# Shaping a minibinder against an SsgA family regulator

The target is a Streptomyces protein of the SsgA family, which regulates sporulation and cell division. Its site spans strand residues L13 to A16 and V21, the P43 to G49 loop beside W54, and the hairpin from L88 to A95.

Target sequence: MPITVEQPTGARLLTADEQEVAVPATLRYTSADPQAVHFVFPPWISLDGEEVTWTFARTLLEEGLAAPAVLGNVQVRPYGTARTVVELRAEEGVAAITFPTSALTRFLLSSLRVSG

The binder has 70 residues, forming three helices and a loop-like tail.

Starting design: SEEEIEAGLTPEEREGRRRLIRALERGIERKIRRLRRRGEIKTEEEAERVAERLRRSAKKFNPFLKILDQ

This is the structural model for those sequences.
Amino acid sequence: MPITVEQPTGARLLTADEQEVAVPATLRYTSADPQAVHFVFPPWISLDGEEVTWTFARTLLEEGLAAPAVLGNVQVRPYGTARTVVELRAEEGVAAITFPTSALTRFLLSSLRVSG
Amino acid sequence: SEEEIEAGLTPEEREGRRRLIRALERGIERKIRRLRRRGEIKTEEEAERVAERLRRSAKKFNPFLKILDQ
């Protein structure tokens, strides 16, 4: 039976005009997909009103807490002393959102406890 | 529709959403101005095509897509 960890976390979206918008997020891990993490955002932040999920490698998140790490179109790196930024790059632009590093660390520890 | 989406939101969520959309539209405007200065856009029809392409791209990564200034 797969086990799922979900952790509500306050995030801050970085906008193109150098502003930040507070966005609630849910960090999700499931033992059914042990190599990935899922960051889930509420429908109101998308143009089409649908829930947004970012899925990327758990190891990328782990590495990015300490130093810039990149895999495919996702970069994770420290952002100041207390936060971590996750960026998704597309041809026309980049999406960037920051999280407390302590929240990401706690999430990764919880995911380790349920991973096989 | 935008009206349907906003109807289900708290006032705080509506304001957050409106801020994100305004930031996206300002990014698109800035990109179009730069392309005009470079001579890469010459007509309003071309500008609208670029704007629509950027909006479609933003739907995939929306609403936090920063439009790159290239």

All structures and binding effects here are computed, not measured. Each round edits the best design so far, called the template. Residues are the binder's unless marked as the target's.

## Helix 2 and its neighbors

L9, in the first loop, and R17, on helix 2, touch target W44, and R17 hydrogen-bonds to the backbone of target W44, S46 and L47. Does L9I + R17K damage predicted binding? It does, severely. No reliable pose emerges. Lysine probably cannot reproduce arginine's spread of hydrogen bonds, though L9I may contribute.

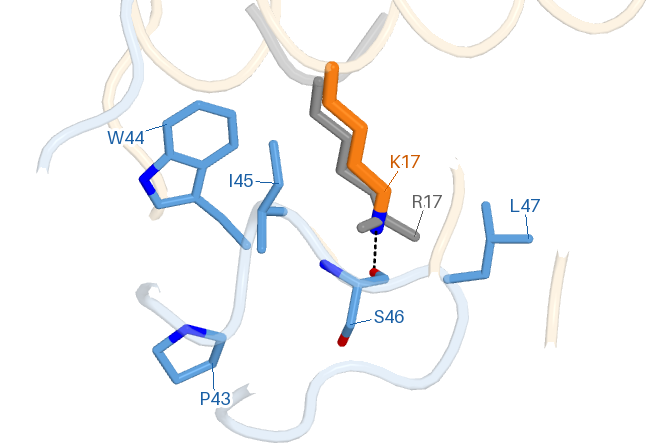
R17K beside target P43 to L47, with the old side chain gray, the new one orange and target residues blue. Only one of the repeated predictions is pictured each time, with dashes for its possible hydrogen bonds; a bond that most other predictions lack is treated as absent in the text.

I21 rests on target L47, a turn beyond R17. Is R17W + I21R predicted to be a stronger binder or a weaker one? Far weaker. The model cannot place it confidently. Losing R17's backbone bonds and putting charge against a leucine could each be costly.

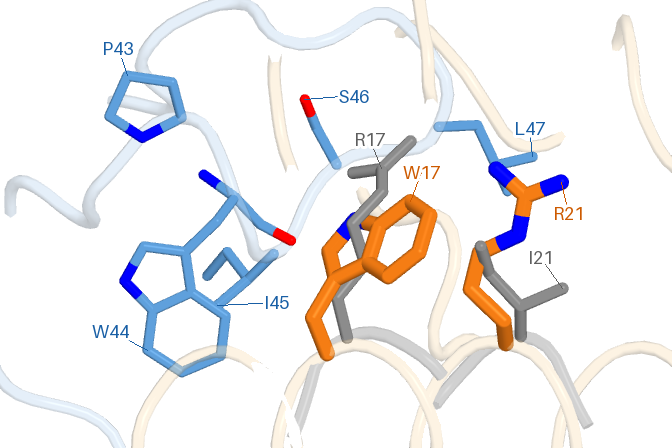
R17W + I21R beside target P43 to L47.

Further along, A23 touches target T15 and R30 grazes target A16. Should A23R + R30Q bind more tightly or more loosely? More loosely, by prediction. Its pose is uncertain, but arginine may be too large for alanine's place.

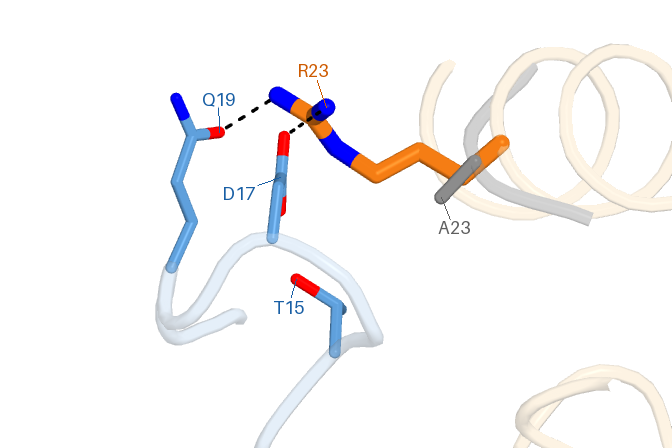
A23R with target T15, D17 and Q19.

L24 lies against target L47, while the tail's I67 skims target E92 and G93. How does L24R + I67V alter the modelled interaction? It diminishes it. V67 reaches target W54, but R24 finds no lasting partner, and S57, K59 and F61 lose contacts, suggesting that helix 3 sits less well.

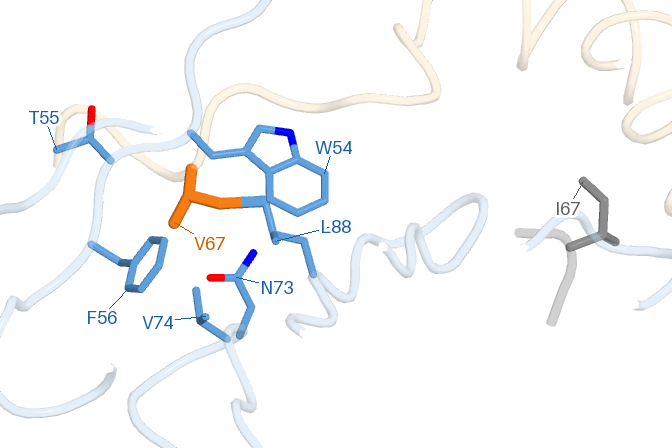
I67V near target W54, N73 and L88, with the old binder laid onto the new pose.

L54, on helix 3, leans on target E92, and R30 is marginal. Does R30Q + L54F do anything to predicted binding? Not really, so the template stays. F54 keeps the contact and Q30 has none that persists. S57 gains a hydrogen bond to target E92 while F61 leaves target L88. This tolerance points to A23R as the likelier earlier problem.

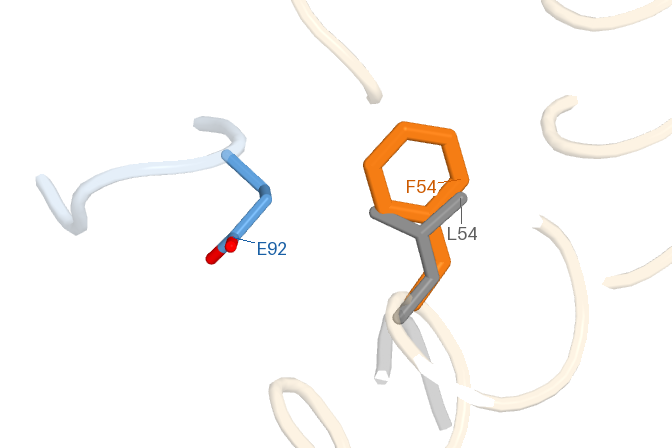
L54F against target E92.

E13, early in helix 2, touches target W44, and I21 touches target L47. Is E13V + I21V predicted to be better, worse or the same? Much worse. No dependable pose is found. Valine is shorter and favors helices less, which could matter at either position.

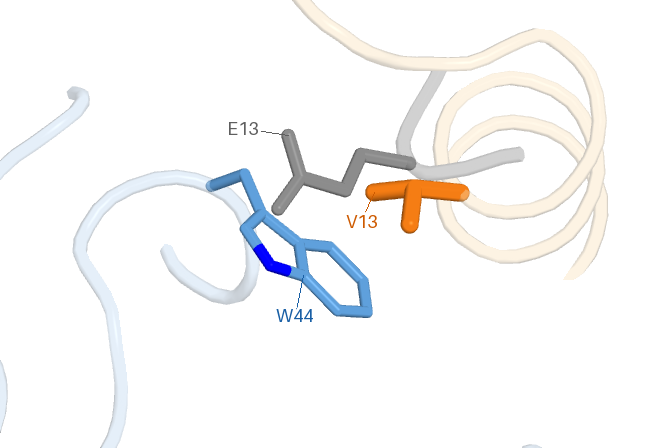
E13V beside target W44.

With E13 on target W44 and A23 on target T15, does E13R + A23F harm computed binding? It does. Both contacts survive, and R13 also reaches target P24, so the contacts do not explain the decline. Bulk at 23 is again a suspect.

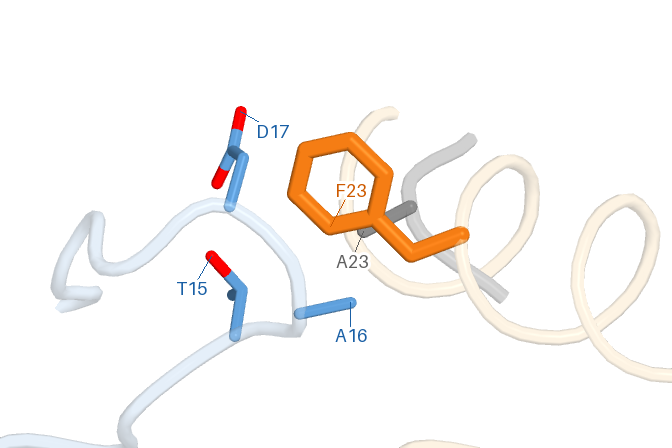
A23F with target T15, A16 and D17.

## Helix 3, the tail and the rim of the site

S57, on helix 3, touches target E92, and the tail's P63 sits on target I45 and S46. Does S57E + P63L make a stronger or weaker predicted binder? A stronger one, which becomes the template. L63 nestles among target I45, V52, W54 and A95. E57 hydrogen-bonds to the backbone of target E91 to G93, despite E91's like charge, and N62 gains bonds to target L47 and D48. Better hydrophobic filling and backbone bonding probably both help, although L24 leaves target L47.

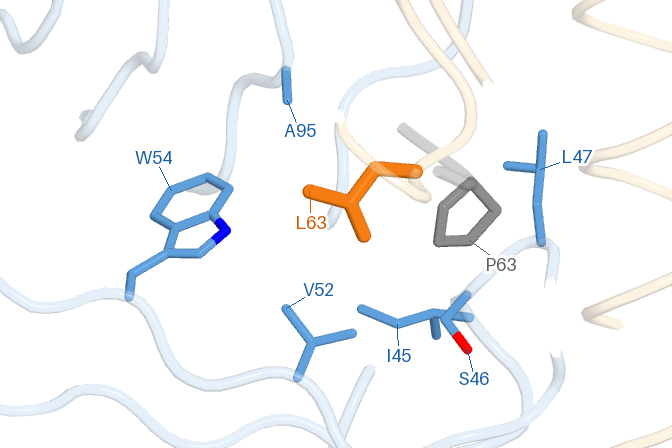
P63L among target I45, V52, W54 and A95.

On helix 2, R19 now rests on target V21 and L24 only brushes target A16. Is R19Q + L24E expected to bind more tightly or more loosely? More tightly, and both edits carry forward. Neither new residue touches much, but F61 gains target A95 and L65 forms a backbone bond with target A16. The benefit may be indirect, or come from replacing an underused leucine with a polar residue.

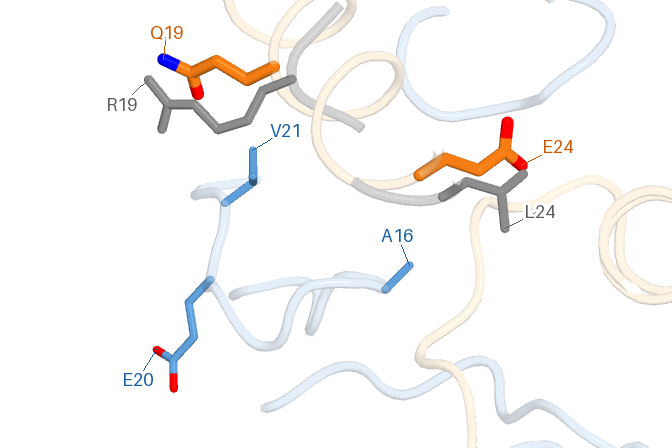
R19Q + L24E near target A16, E20 and V21.

G27, on helix 2, grazes target A16 and D17. The tail's L68 lies along target E92 to V94, with a backbone bond to E92. What does G27S + L68Q do to the predicted interaction? It weakens it. Q68 keeps those contacts, but R26 stops resting on target D17 and R30 loses a salt bridge to target E18. Serine may nudge the helix, or glutamine may pack less well.

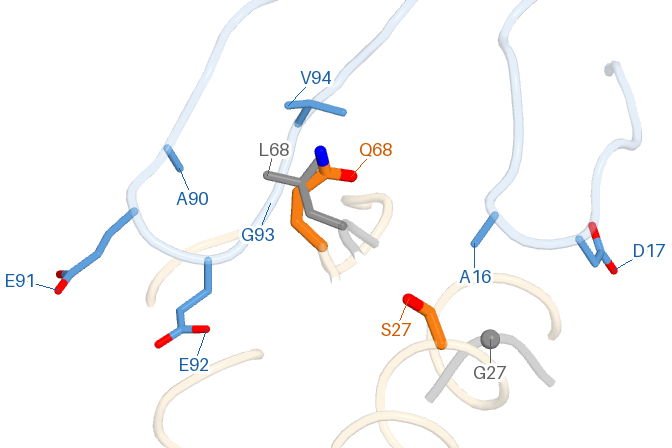
G27S + L68Q with target A16, D17 and A90 to V94.

N62, just after helix 3, hydrogen-bonds to target L47 and D48, while G27 stays close to target A16. Does G27A + N62L affect modelled binding? Yes, it weakens it sharply. The binder has no trustworthy placement. Leucine's side chain cannot make asparagine's hydrogen bonds, and position 27 may have little spare room.

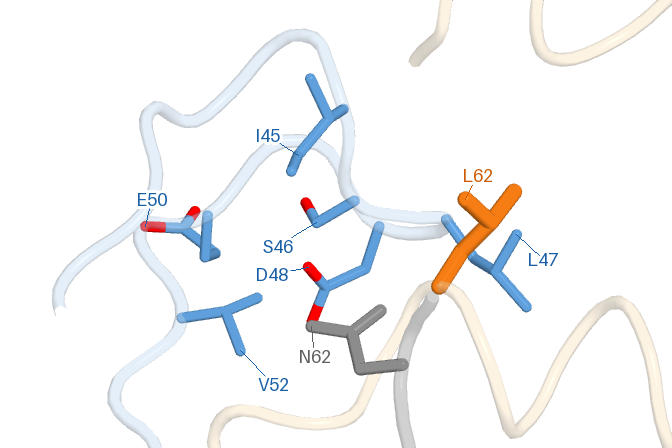
N62L near target L47 and D48, with the variant laid onto the earlier design's pose.

R26, on helix 2, forms a salt bridge with target D17, and E57 bonds to the target hairpin's backbone. Is R26N + E57H better, worse or the same in prediction? Worse. N26 still touches target D17 but has no charge, and H57 hardly reaches the hairpin. Either loss could explain it.

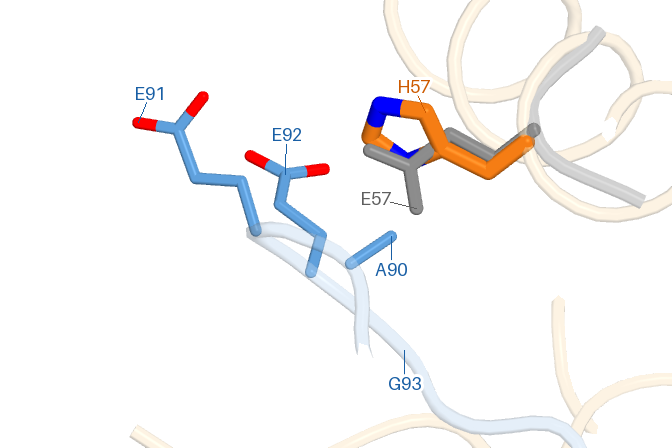
E57H beside target A90 to G93.

In the tail, F64 covers target I45 and L47, while D69 has no regular partner. Does F64N + D69Y impair predicted binding? It does, greatly. N64 only skims target L47 and A95, and Y69 only skims target A16 and E18. Losing a large hydrophobic side chain is the likelier cause.

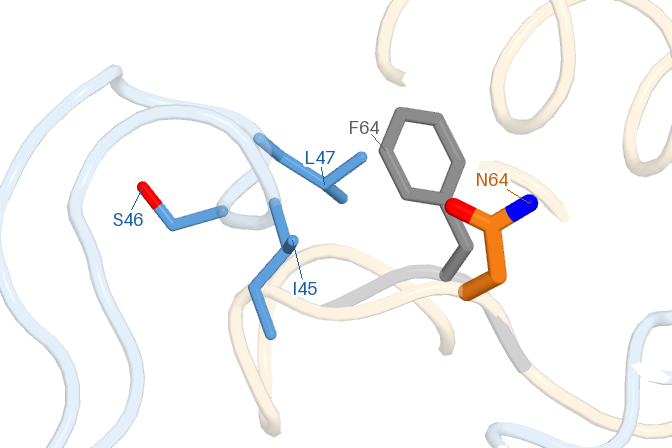
F64N beside target I45, S46 and L47.

E57 and L68 both hold the target hairpin around E92. Is E57S + L68Y a stronger or weaker binder in the model? Much weaker. Y68 adds hydrogen bonds to the backbone of target A90 and G93, but S57 merely touches target E92. Tyrosine's gains apparently cannot replace glutamate's bonds.

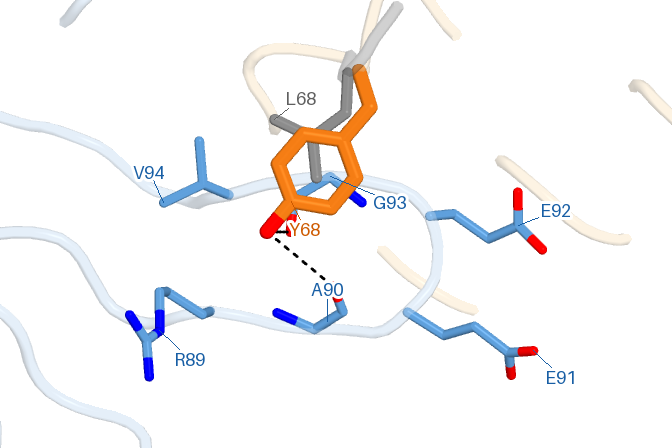
L68Y along target R89 to V94.

R53, on helix 3, forms a salt bridge with target E92. The tail's K66 touches target L14 and V94, with a backbone bond to V94. Should R53K + K66V bind more tightly or more loosely? The prediction is more loosely. K53 bridges target E91 and E92, and V66 keeps lysine's contacts, but L65 loses its bond to target A16 and its contact with target G93. The tail may be less well seated.

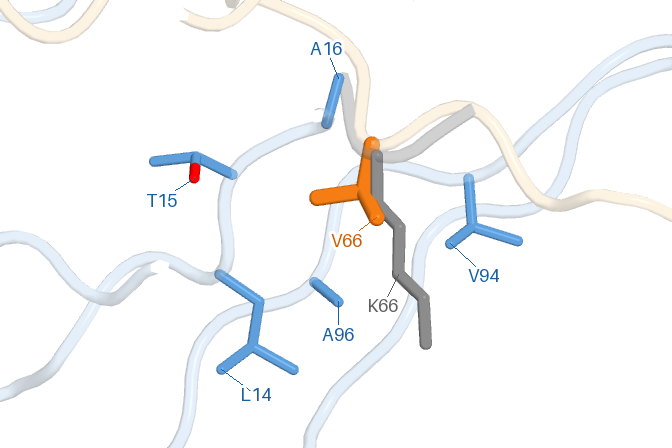
K66V with target L14, T15 and V94.

L68 bonds to the backbone of target E92, and D69 is free. How does L68Y + D69Y change the computed interaction? It diminishes it. Y68 touches target G93 and V94 without that bond, Y69 stays unengaged, and E57 loses its bond to target G93. The extra bulk may disturb the grip on the hairpin.

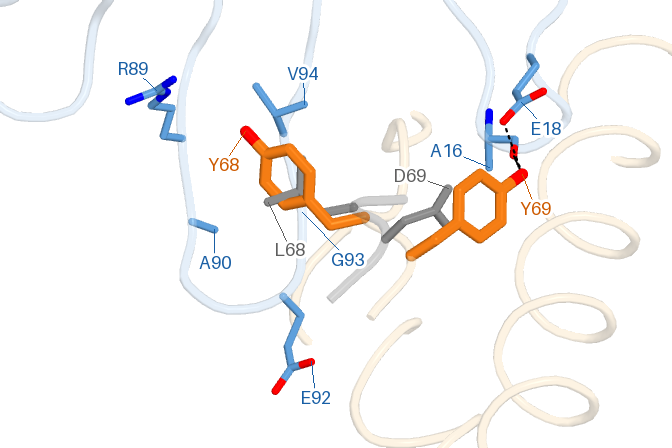
L68Y + D69Y near target A16, E18 and E92 to V94.

## The face of helix 2

L20 touches target V21, W44 and I45, and A23 touches target T15. Does L20I + A23S change predicted binding? Yes, it strengthens it, giving a new template. I20 trades target W44 for target L13, and S23 adds a hydrogen bond to target A16's backbone. R30 and K31 gain salt bridges to target D17 and E92, respectively. Serine plausibly adds a bond without crowding, though isoleucine may share the credit.

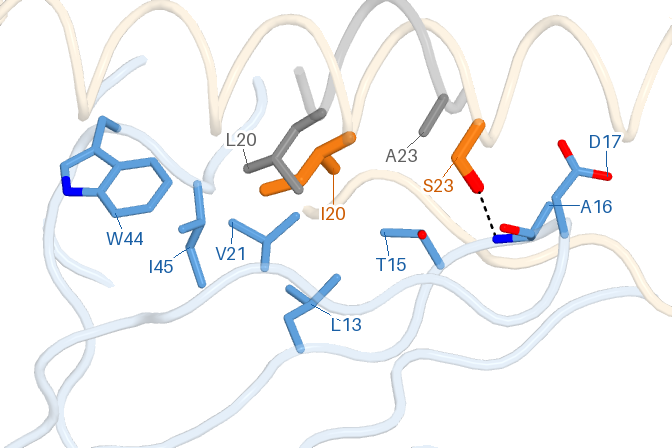
L20I + A23S with target L13, T15, A16, V21 and I45.

E13 rests on target W44 and R26 pairs with target D17. Is E13P + R26Y expected to be better, worse or the same? Far worse. The binder shifts, neither new residue holds a contact, and I5 and L9 leave the target's W44 loop. Proline may distort helix 2, while tyrosine forfeits the salt bridge.

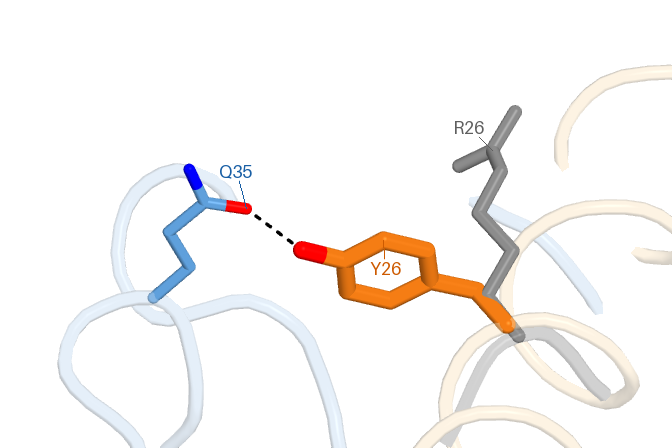
R26Y with target Q35, the old binder laid onto the new pose.

## The whole interface

The best design carries R19Q + L20I + A23S + L24E + S57E + P63L. It has a confidently modelled interface and is predicted to bind far better than the start.

Final design: SEEEIEAGLTPEEREGRRQIIRSEERGIERKIRRLRRRGEIKTEEEAERVAERLRREAKKFNLFLKILDQ

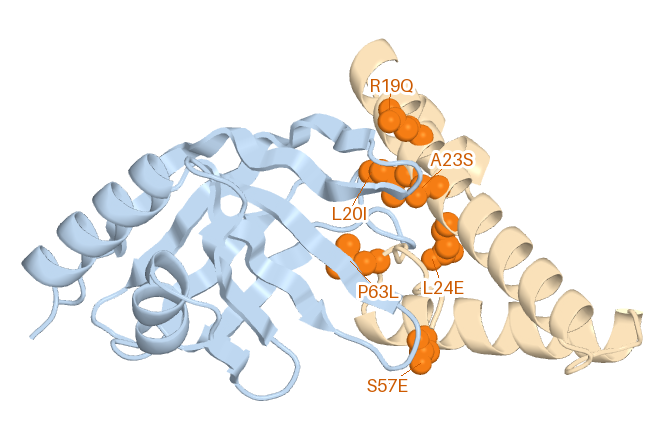
The final complex, with the target pale blue, the binder pale orange and changed side chains as orange spheres.

Because edits come in pairs, individual preferences remain inferences. The predictions favor polar side chains that reach the target's exposed backbone: R17 and N62 at the W44 to D48 loop, E57 at the hairpin, and a small serine at 23 beside target A16. They favor hydrophobic residues at 20, 63 and 64, covering target L13, V21, I45, L47, V52 and W54. K66 and L68 hold the hairpin through backbone bonds, while R26 and R53 complement target D17 and E92.

The predictions argue against bulk at 23, enlarging G27, a polar replacement for F64 and tyrosines at the tail's end. They also discourage replacing E13 or I21, or giving up the hydrogen bonds of R17, E57 and N62.